Engineer: The target is an ArsR/SmtB family transcription factor from the Rhizobium/Agrobacterium group.

Target sequence: MRLDGQTISNAATLLSAMENPKRLVILQILLEGEMPVGQLSQKVGLSQSALSQHLSKLRSAKLVQTRRDAQTIYYFSHSEAVRRLLATLEEIFVERPAVRLSNSVQ

Starting nanobody, numbered sequentially along its chain: QGQLVESGGGLVQPGGSLRLSCADAGDNFEYYSMAWYRQAPGKERELVARIFATGGINYADFVKGRFTISRDNAKSTLYLQMNSLKPEDTAMYYCARNLFLTPDLDYWGQGTRVTVSA

Here is the predicted structure of the unmutated complex.
Amino acid sequence: MRLDGQTISNAATLLSAMENPKRLVILQILLEGEMPVGQLSQKVGLSQSALSQHLSKLRSAKLVQTRRDAQTIYYFSHSEAVRRLLATLEEIFVERPAVRLSNSVQ
Amino acid sequence: QGQLVESGGGLVQPGGSLRLSCADAGDNFEYYSMAWYRQAPGKERELVARIFATGGINYADFVKGRFTISRDNAKSTLYLQMNSLKPEDTAMYYCARNLFLTPDLDYWGQGTRVTVSA
């Protein structure tokens, strides 16, 4: 794969889909396991209408998928890119208790 | 309980060493930040060491070079090498797979006891 206009556009699309606090939380939840929309709405504190708008953005960016089991639609994510980005964000932003942790170089 | 199983705890004299292991039977081990926590009786659970999926490592100040956290992604196993143990290191030690945006989904082992007695 070349580092060109398509690659830059794909990266920007990924970041645009992730740039919202609720969508970050939704992605971390859905990487851990699938969840029906009603349960996800309750867990993230959004109306189902507001959640549906966020899920639509994530689906369009191909960061989440669905599975149907009878009348229930489950959302989930298997996105490797999201896993790697969340791991990086964690290292950048997880509070290092300056009073409790030290960064050591071995 | 759960997918994380700690081992390697025990009774040791001050100055001694122990190696704790934590096996993760779940998937995707290499993409998770892993940590060791400890809880002494009557105290709050406190972070001992964290190793990020990206390879970064943080130690609590009380570790002072005595402990080394490591991971083997091929074996889905987290380790804590504990040297120069002191009585104040006596605690239940827990392995954790932390989710920084959804800590209510954090994943914990049942713990392994470390006793350092004079």

Analyst: Every structure and outcome here is a prediction, and none comes from a measurement.

Engineer: Is predicted binding preserved, improved or reduced after mutating the binder's glycine 56 to glutamine and leucine 99 to asparagine?

Analyst: Reduced. In CDR3, Leu99 rests against target Gln28 and Glu32, which Asn99 only grazes. In CDR2, Gln56 gains packing against target Glu91. The lost packing may outweigh that gain, but either mutation could be responsible. The starting sequence remains the working design.

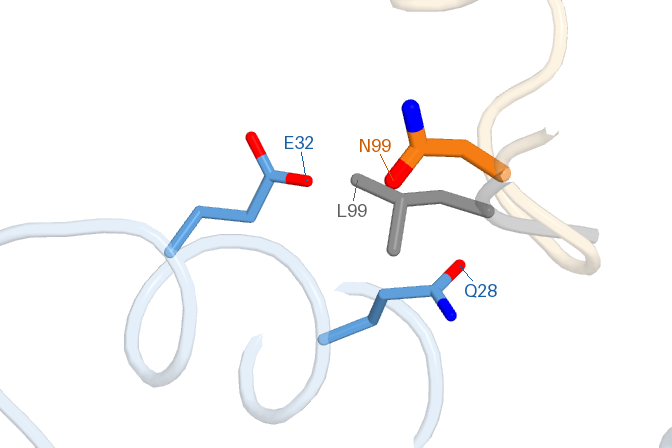
Leucine 99 to asparagine beside target Gln28 and Glu32, with the old side chain gray, the new one orange and target residues blue. Here and below, any dashes link polar atoms that lie close in one sampled model; a bond that most other predictions lack is treated as absent in the text.

Engineer: Is the candidate with alanine 53 to methionine and phenylalanine 100 to arginine a stronger or weaker binder than the working design?

Analyst: Far weaker, by prediction. Ala53 in CDR2 just reaches target Ala87, while Phe100 in CDR3 lies against target Leu89, Glu90 and Val94. The candidate has no reliable pose, so its contacts are unknown. A charged arginine may suit that partly hydrophobic patch poorly.

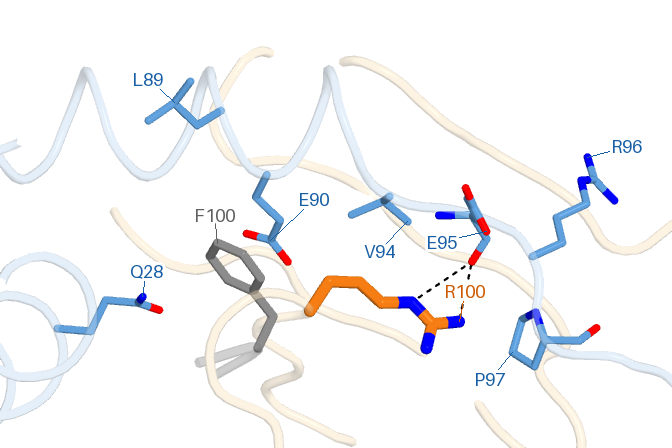
Phenylalanine 100 to arginine, with target Leu89, Glu90 and Val94.

Engineer: Weaker or stronger: the binder with leucine 99 to glutamine and leucine 105 to valine?

Analyst: Neither, as modelled. Both CDR3 positions lose their steady contacts, Leu99 with target Gln28 and Glu32, and Leu105 with target Ile29 and Lys43. The binder shifts, giving up contacts at target Glu80 and Arg83, while its Phe100 gains target Leu31 and Glu32 and its Leu101 gains target Leu86. These changes may cancel out. Neither mutation is kept.

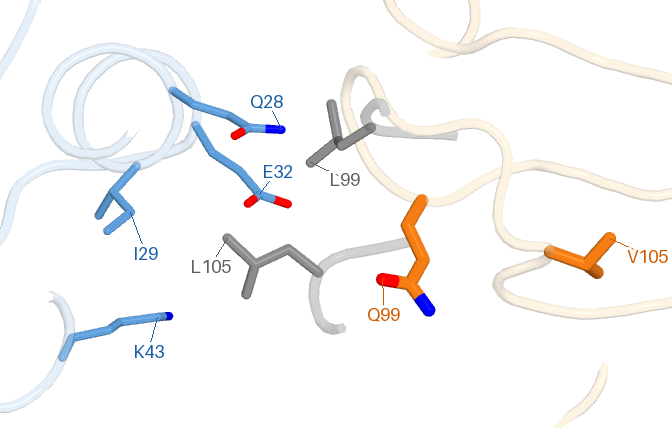
Leucine 99 to glutamine and leucine 105 to valine, with target Gln28, Ile29, Glu32 and Lys43.

Engineer: Is phenylalanine 100 to valine expected to enhance or reduce affinity?

Analyst: It is expected to reduce it. Val100 still meets target Glu90 and Val94 but no longer reaches Leu89. The pose moves, and binder Thr102 gains a hydrogen bond to target Gln28 without making up the difference. Valine is hydrophobic too, so the ring's size and shape seem to matter.

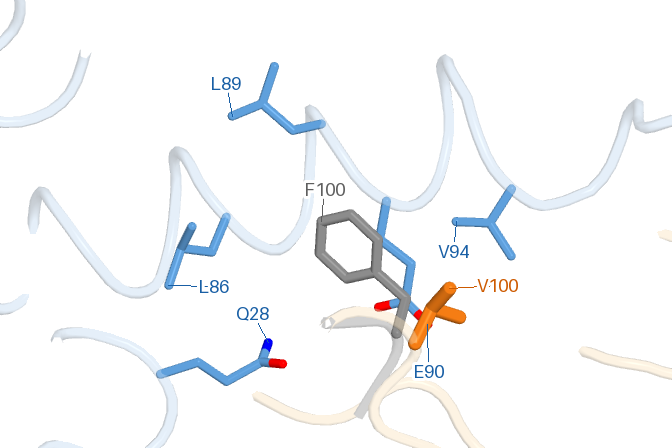
Phenylalanine 100 to valine, with target Leu89, Glu90 and Val94.

Engineer: Is the version with phenylalanine 52 to valine and leucine 101 to valine a better binder than the working design?

Analyst: No, it is predicted to be much poorer. Phe52 in CDR2 covers target Glu90, Glu91 and Val94. Leu101 in CDR3 sits against target Leu24 and Gln28, with a backbone hydrogen bond to the latter. No dependable pose emerges, but shortening both side chains plausibly leaves two patches underfilled.

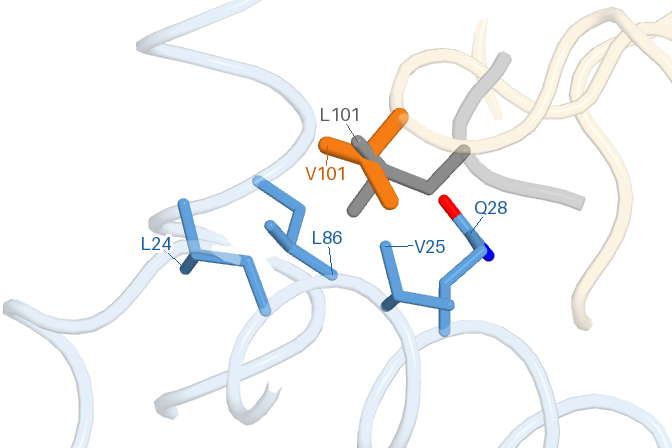
Leucine 101 to valine, with target Leu24, Val25 and Gln28.

Engineer: Do tyrosine 31 to isoleucine and isoleucine 57 to serine preserve, improve or reduce predicted binding?

Analyst: They reduce it. Tyr31 in CDR1 hydrogen-bonds to target Glu80 and leans on Arg83. Ile31, lacking a hydroxyl, meets target Glu32 and Arg83. Position 57 in CDR2 goes from no stable contact to brushing target Glu95. The binder resettles and gains some packing, but its Arg97 loses a salt bridge to target Glu32 and its Leu101 loses the backbone bond. The lost polar contacts may explain the drop.

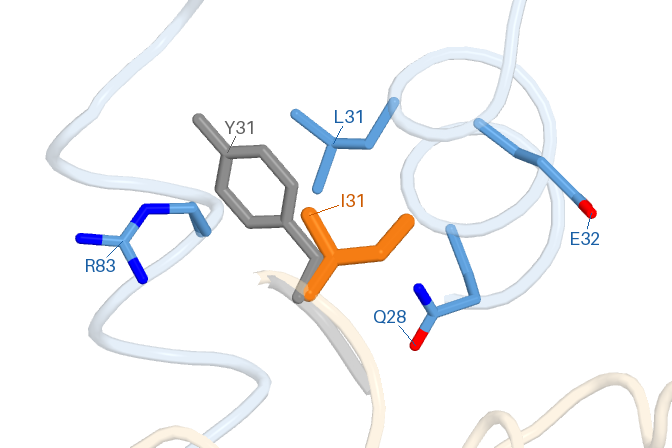
Tyrosine 31 to isoleucine, with the old binder laid onto the new pose near target Glu32 and Arg83.

Engineer: Does phenylalanine 52 to aspartate give a stronger or weaker binder than the working design?

Analyst: A far weaker one, in the prediction. The candidate cannot be placed with confidence. The ring lies against target Glu90, Glu91 and Val94, so aspartate probably both removes packing and brings a negative charge close to two others.

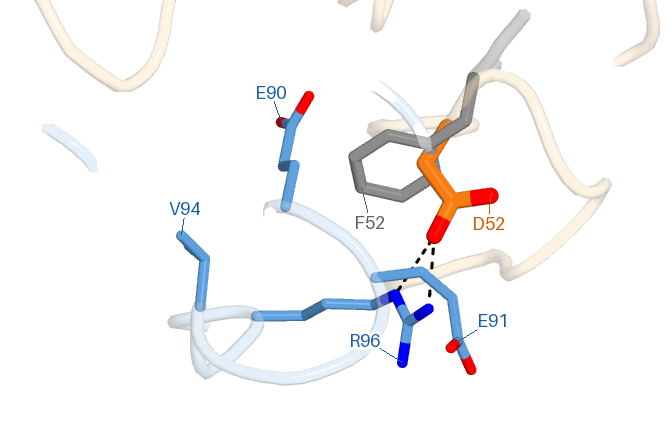
Phenylalanine 52 to aspartate, with target Glu90, Glu91 and Val94.

Engineer: Weaker or stronger with alanine 53 to leucine?

Analyst: Weaker, as computed. Ala53 only skims target Ala87, and there is no trustworthy pose for leucine. A light contact need not mean spare room: the larger side chain may crowd the target helix or disturb CDR2.

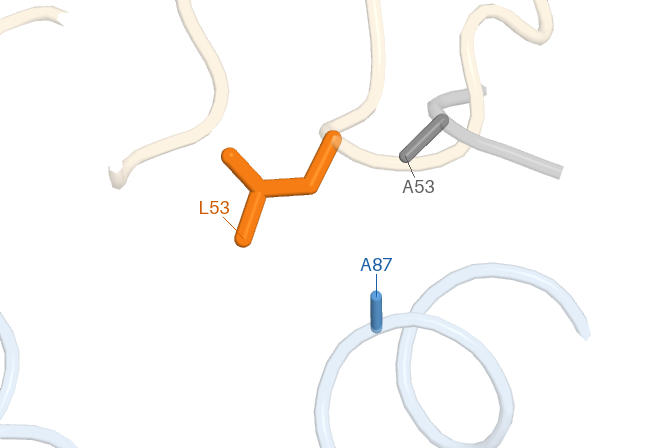
Alanine 53 to leucine, with target Ala87.

Engineer: Should we expect tyrosine 32 to phenylalanine to raise or lower affinity?

Analyst: It is expected to lower it. The binder's Tyr32, in CDR1, both packs against and hydrogen-bonds to the target's Glu32. The new pose is uncertain, but only the hydroxyl is removed, which suggests that this hydrogen bond matters.

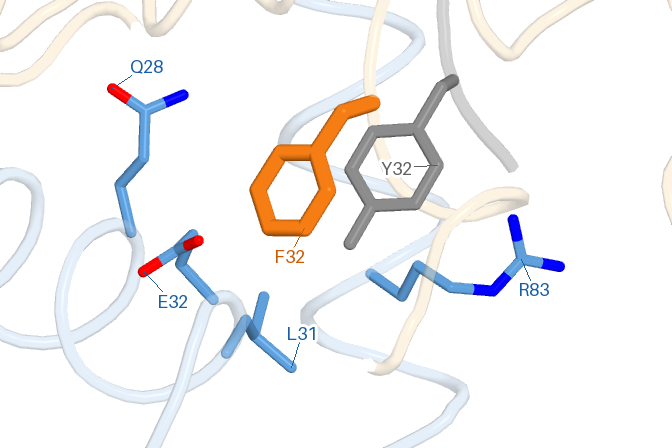
Tyrosine 32 to phenylalanine, with target Gln28, Leu31 and Glu32.

Engineer: Do asparagine 98 to arginine and phenylalanine 100 to methionine make a better binder?

Analyst: No, a much poorer one by prediction. Asn98 in CDR3 hardly meets target Glu90, and without a reliable pose nothing shows arginine pairing with it. Methionine also gives up the flat ring lying against target Leu89, Glu90 and Val94. The two effects cannot be separated.

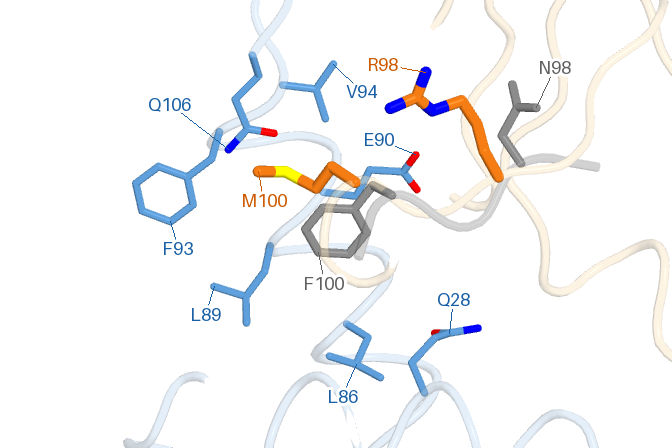
Asparagine 98 to arginine and phenylalanine 100 to methionine, with target Leu89, Glu90 and Val94.

Engineer: Is binding preserved, improved or reduced following tyrosine 59 to asparagine and phenylalanine 100 to histidine?

Analyst: Predicted binding is reduced. Tyr59 in CDR2 has no lasting target contact, and the candidate's placement is unresolved. Histidine keeps a ring at 100, but a smaller, more polar one that may suit target Leu89 and Val94 less well. An indirect effect from position 59 is also possible.

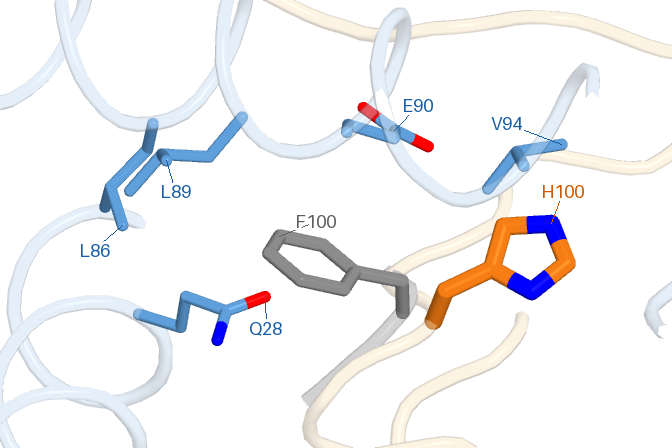
Phenylalanine 100 to histidine, with target Leu89, Glu90 and Val94.

Engineer: Is the threonine 102 to valine candidate stronger or weaker than the working design?

Analyst: Stronger, as modelled. Thr102 in CDR3 touches target Ile29 and makes a backbone hydrogen bond to Gln28. Val102 packs against both, though that bond no longer appears. Swapping a hydroxyl for a methyl keeps the branched shape and probably suits the nonpolar Ile29 better. This becomes the working design.

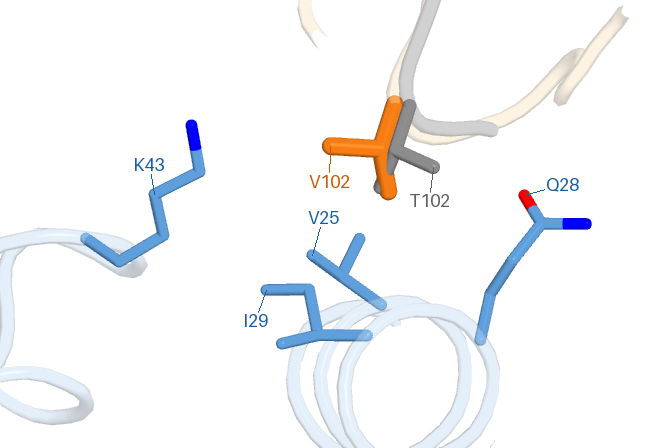
Threonine 102 to valine, with target Val25, Gln28 and Ile29.

Engineer: Weaker or stronger: the binder with tyrosine 32 to asparagine and phenylalanine 100 to lysine?

Analyst: Far weaker, the prediction says. In the working design, Tyr32 bonds to target Glu32, and Phe100 now contacts target Leu86 as well as Leu89, Glu90 and Val94. The candidate finds no convincing pose. Asparagine may be too short for the bond, and lysine would put a charge beside leucines.

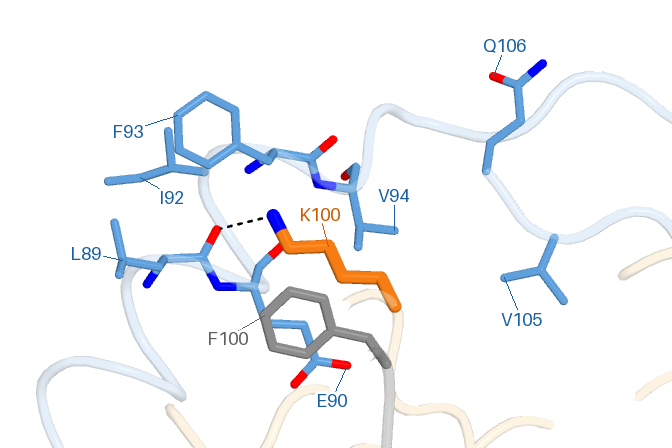
Phenylalanine 100 to lysine, with target Leu89, Glu90 and Val94.

Engineer: Are glycine 56 to tyrosine and phenylalanine 100 to isoleucine expected to enhance or reduce affinity?

Analyst: They are expected to reduce it sharply. Gly56 sits at the edge of target Glu91, and the new contacts cannot be assigned. Tyrosine may crowd or strain CDR2, while branched isoleucine may fail to cover target Leu86 and Leu89 as the ring does.

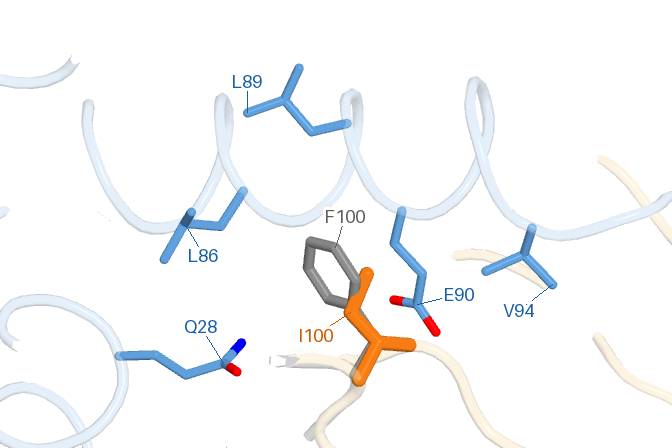
Phenylalanine 100 to isoleucine, with target Leu86, Leu89 and Val94.

Engineer: Is the version with serine 33 to alanine and phenylalanine 100 to methionine a better binder?

Analyst: No, it is computed to be poorer. In CDR1, Ala33 cannot make serine's hydrogen bond to target Glu90. Met100 keeps target Leu89, Glu90 and Val94 but loses Leu86. Either loss could matter, and new contacts from binder Leu101 to target Val25 and binder Val102 to target Gln28 do not compensate.

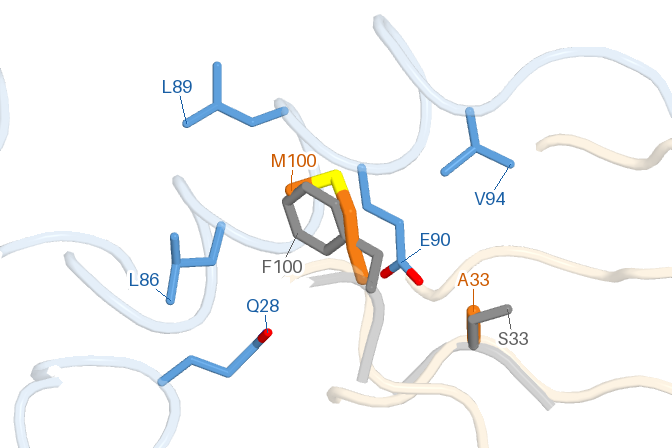
Serine 33 to alanine and phenylalanine 100 to methionine, with target Leu86, Leu89 and Glu90.

Engineer: With tyrosine 31 to asparagine and valine 102 to glutamate, is predicted binding preserved, improved or reduced?

Analyst: Reduced. Asn31 hydrogen-bonds to target Arg83 but drops tyrosine's contacts with Glu80 and Arg84. Glu102 trades packing against target Gln28 and Ile29 for a salt bridge to Lys43. In the shifted pose, binder Glu102's neighbour Asp104 loses its own bridge to that lysine, so the new pair seems merely to replace an old one.

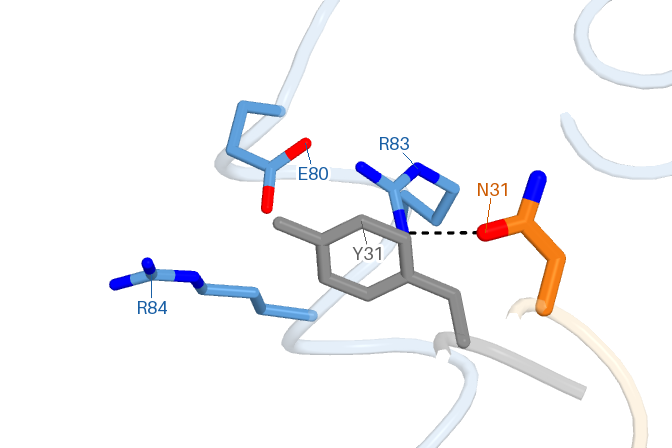
Tyrosine 31 to asparagine, with target Glu80, Arg83 and Arg84.

Engineer: Is the candidate with leucine 99 to valine and aspartate 104 to glutamate stronger or weaker than the working design?

Analyst: Stronger by prediction, and both mutations are kept. Val99 still rests on target Gln28 and Glu32, and Glu104 in CDR3 keeps the bridge to target Lys43. The binder moves, bringing its Leu105 against target Glu32, while losses include its Arg97 salt bridge and Leu101 backbone bond. The altered side-chain lengths may allow a better fit, but the contacts do not clearly explain the gain.

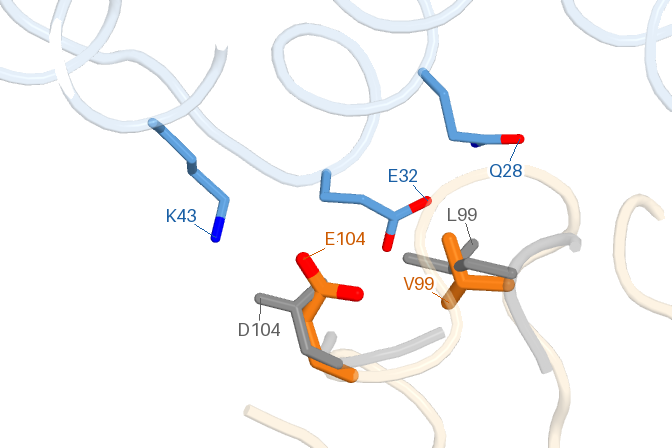
Leucine 99 to valine and aspartate 104 to glutamate, with target Gln28, Glu32 and Lys43.

Engineer: Weaker or stronger with serine 33 to alanine and asparagine 58 to tyrosine?

Analyst: Neither, as predicted, so the working design stands. Ala33 loses the hydrogen bond to target Glu90. In CDR2, Asn58 brushes target Glu95 and Arg96, whereas Tyr58 finds no consistent partner. The serine's bond looks dispensable here, which hints that methionine was the costlier half of the earlier pairing with Ala33.

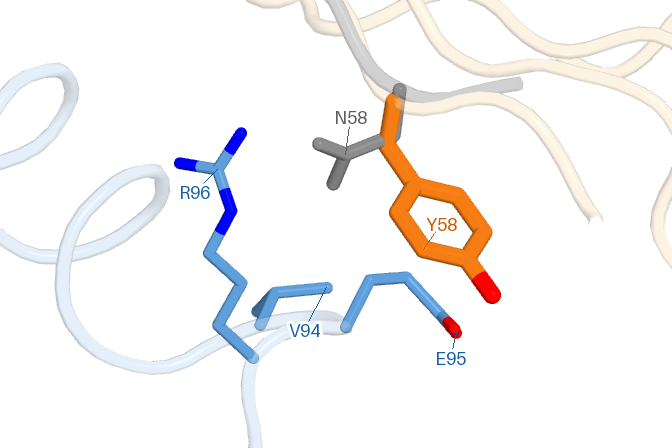
Asparagine 58 to tyrosine, with target Val94, Glu95 and Arg96.

Engineer: Are asparagine 58 to tyrosine and asparagine 98 to phenylalanine expected to enhance or reduce affinity?

Analyst: They are expected to enhance it, and both carry forward. This time Tyr58 lies against target Glu95 and Pro97, and proline is a common partner for aromatic rings. Phe98, like asparagine, only grazes target Glu90. Binder Arg50 gains a salt bridge to that glutamate, while binder Asn28 leaves target Arg83. Phe98 may help position its neighbours, but neither mutation is tested alone.

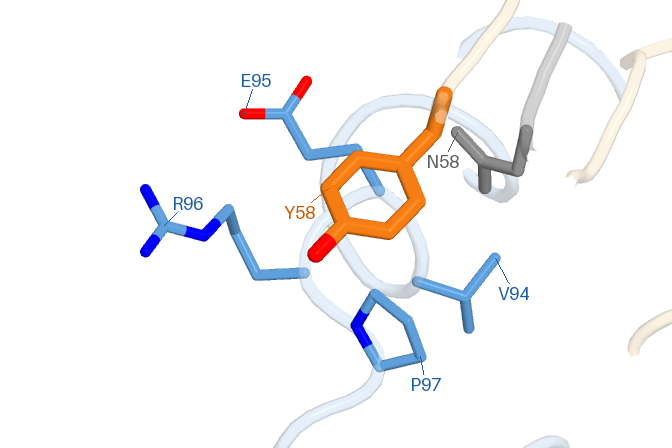
Asparagine 58 to tyrosine, with target Glu95, Arg96 and Pro97.

Engineer: Which design is best overall?

Analyst: The one combining asparagine 58 to tyrosine, asparagine 98 to phenylalanine, leucine 99 to valine, threonine 102 to valine and aspartate 104 to glutamate. It is predicted to bind far better than the start, with moderate confidence in the modelled interface.

Final sequence: QGQLVESGGGLVQPGGSLRLSCADAGDNFEYYSMAWYRQAPGKERELVARIFATGGIYYADFVKGRFTISRDNAKSTLYLQMNSLKPEDTAMYYCARFVFLVPELDYWGQGTRVTVSA

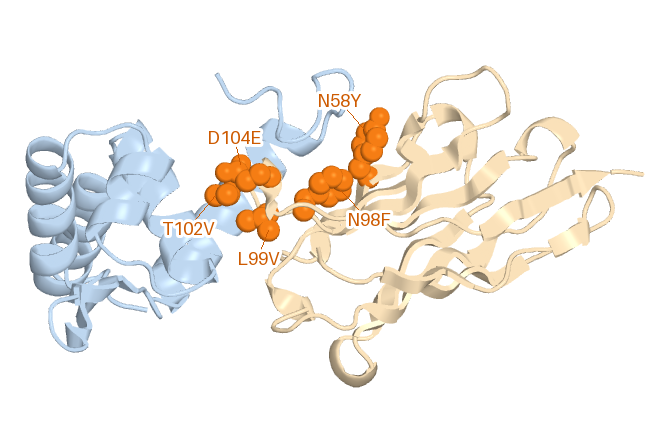
The final complex, with the target pale blue, the binder pale orange and side chains that differ from the start as orange spheres.

Engineer: What does this target want from a binder?

Analyst: The predictions favor phenylalanines at binder positions 52 and 100, covering the target helix from Leu86 to Glu95. They also favor tyrosine at binder position 32, with its hydroxyl on target Glu32. Nonpolar Val99, Leu101 and Val102 in CDR3 gather around target Gln28, and an acidic residue at binder position 104 pairs with target Lys43. The binder's Tyr58 and Phe98 are favored as a pair.

They disfavor a negative charge at binder position 52 and added bulk at 53. Every candidate replacing Phe100, Tyr31 or Gly56 also fares worse, though most carry a second mutation. Overall, the predictions favor keeping the central rings and refining the fit around them, often with closely related side chains.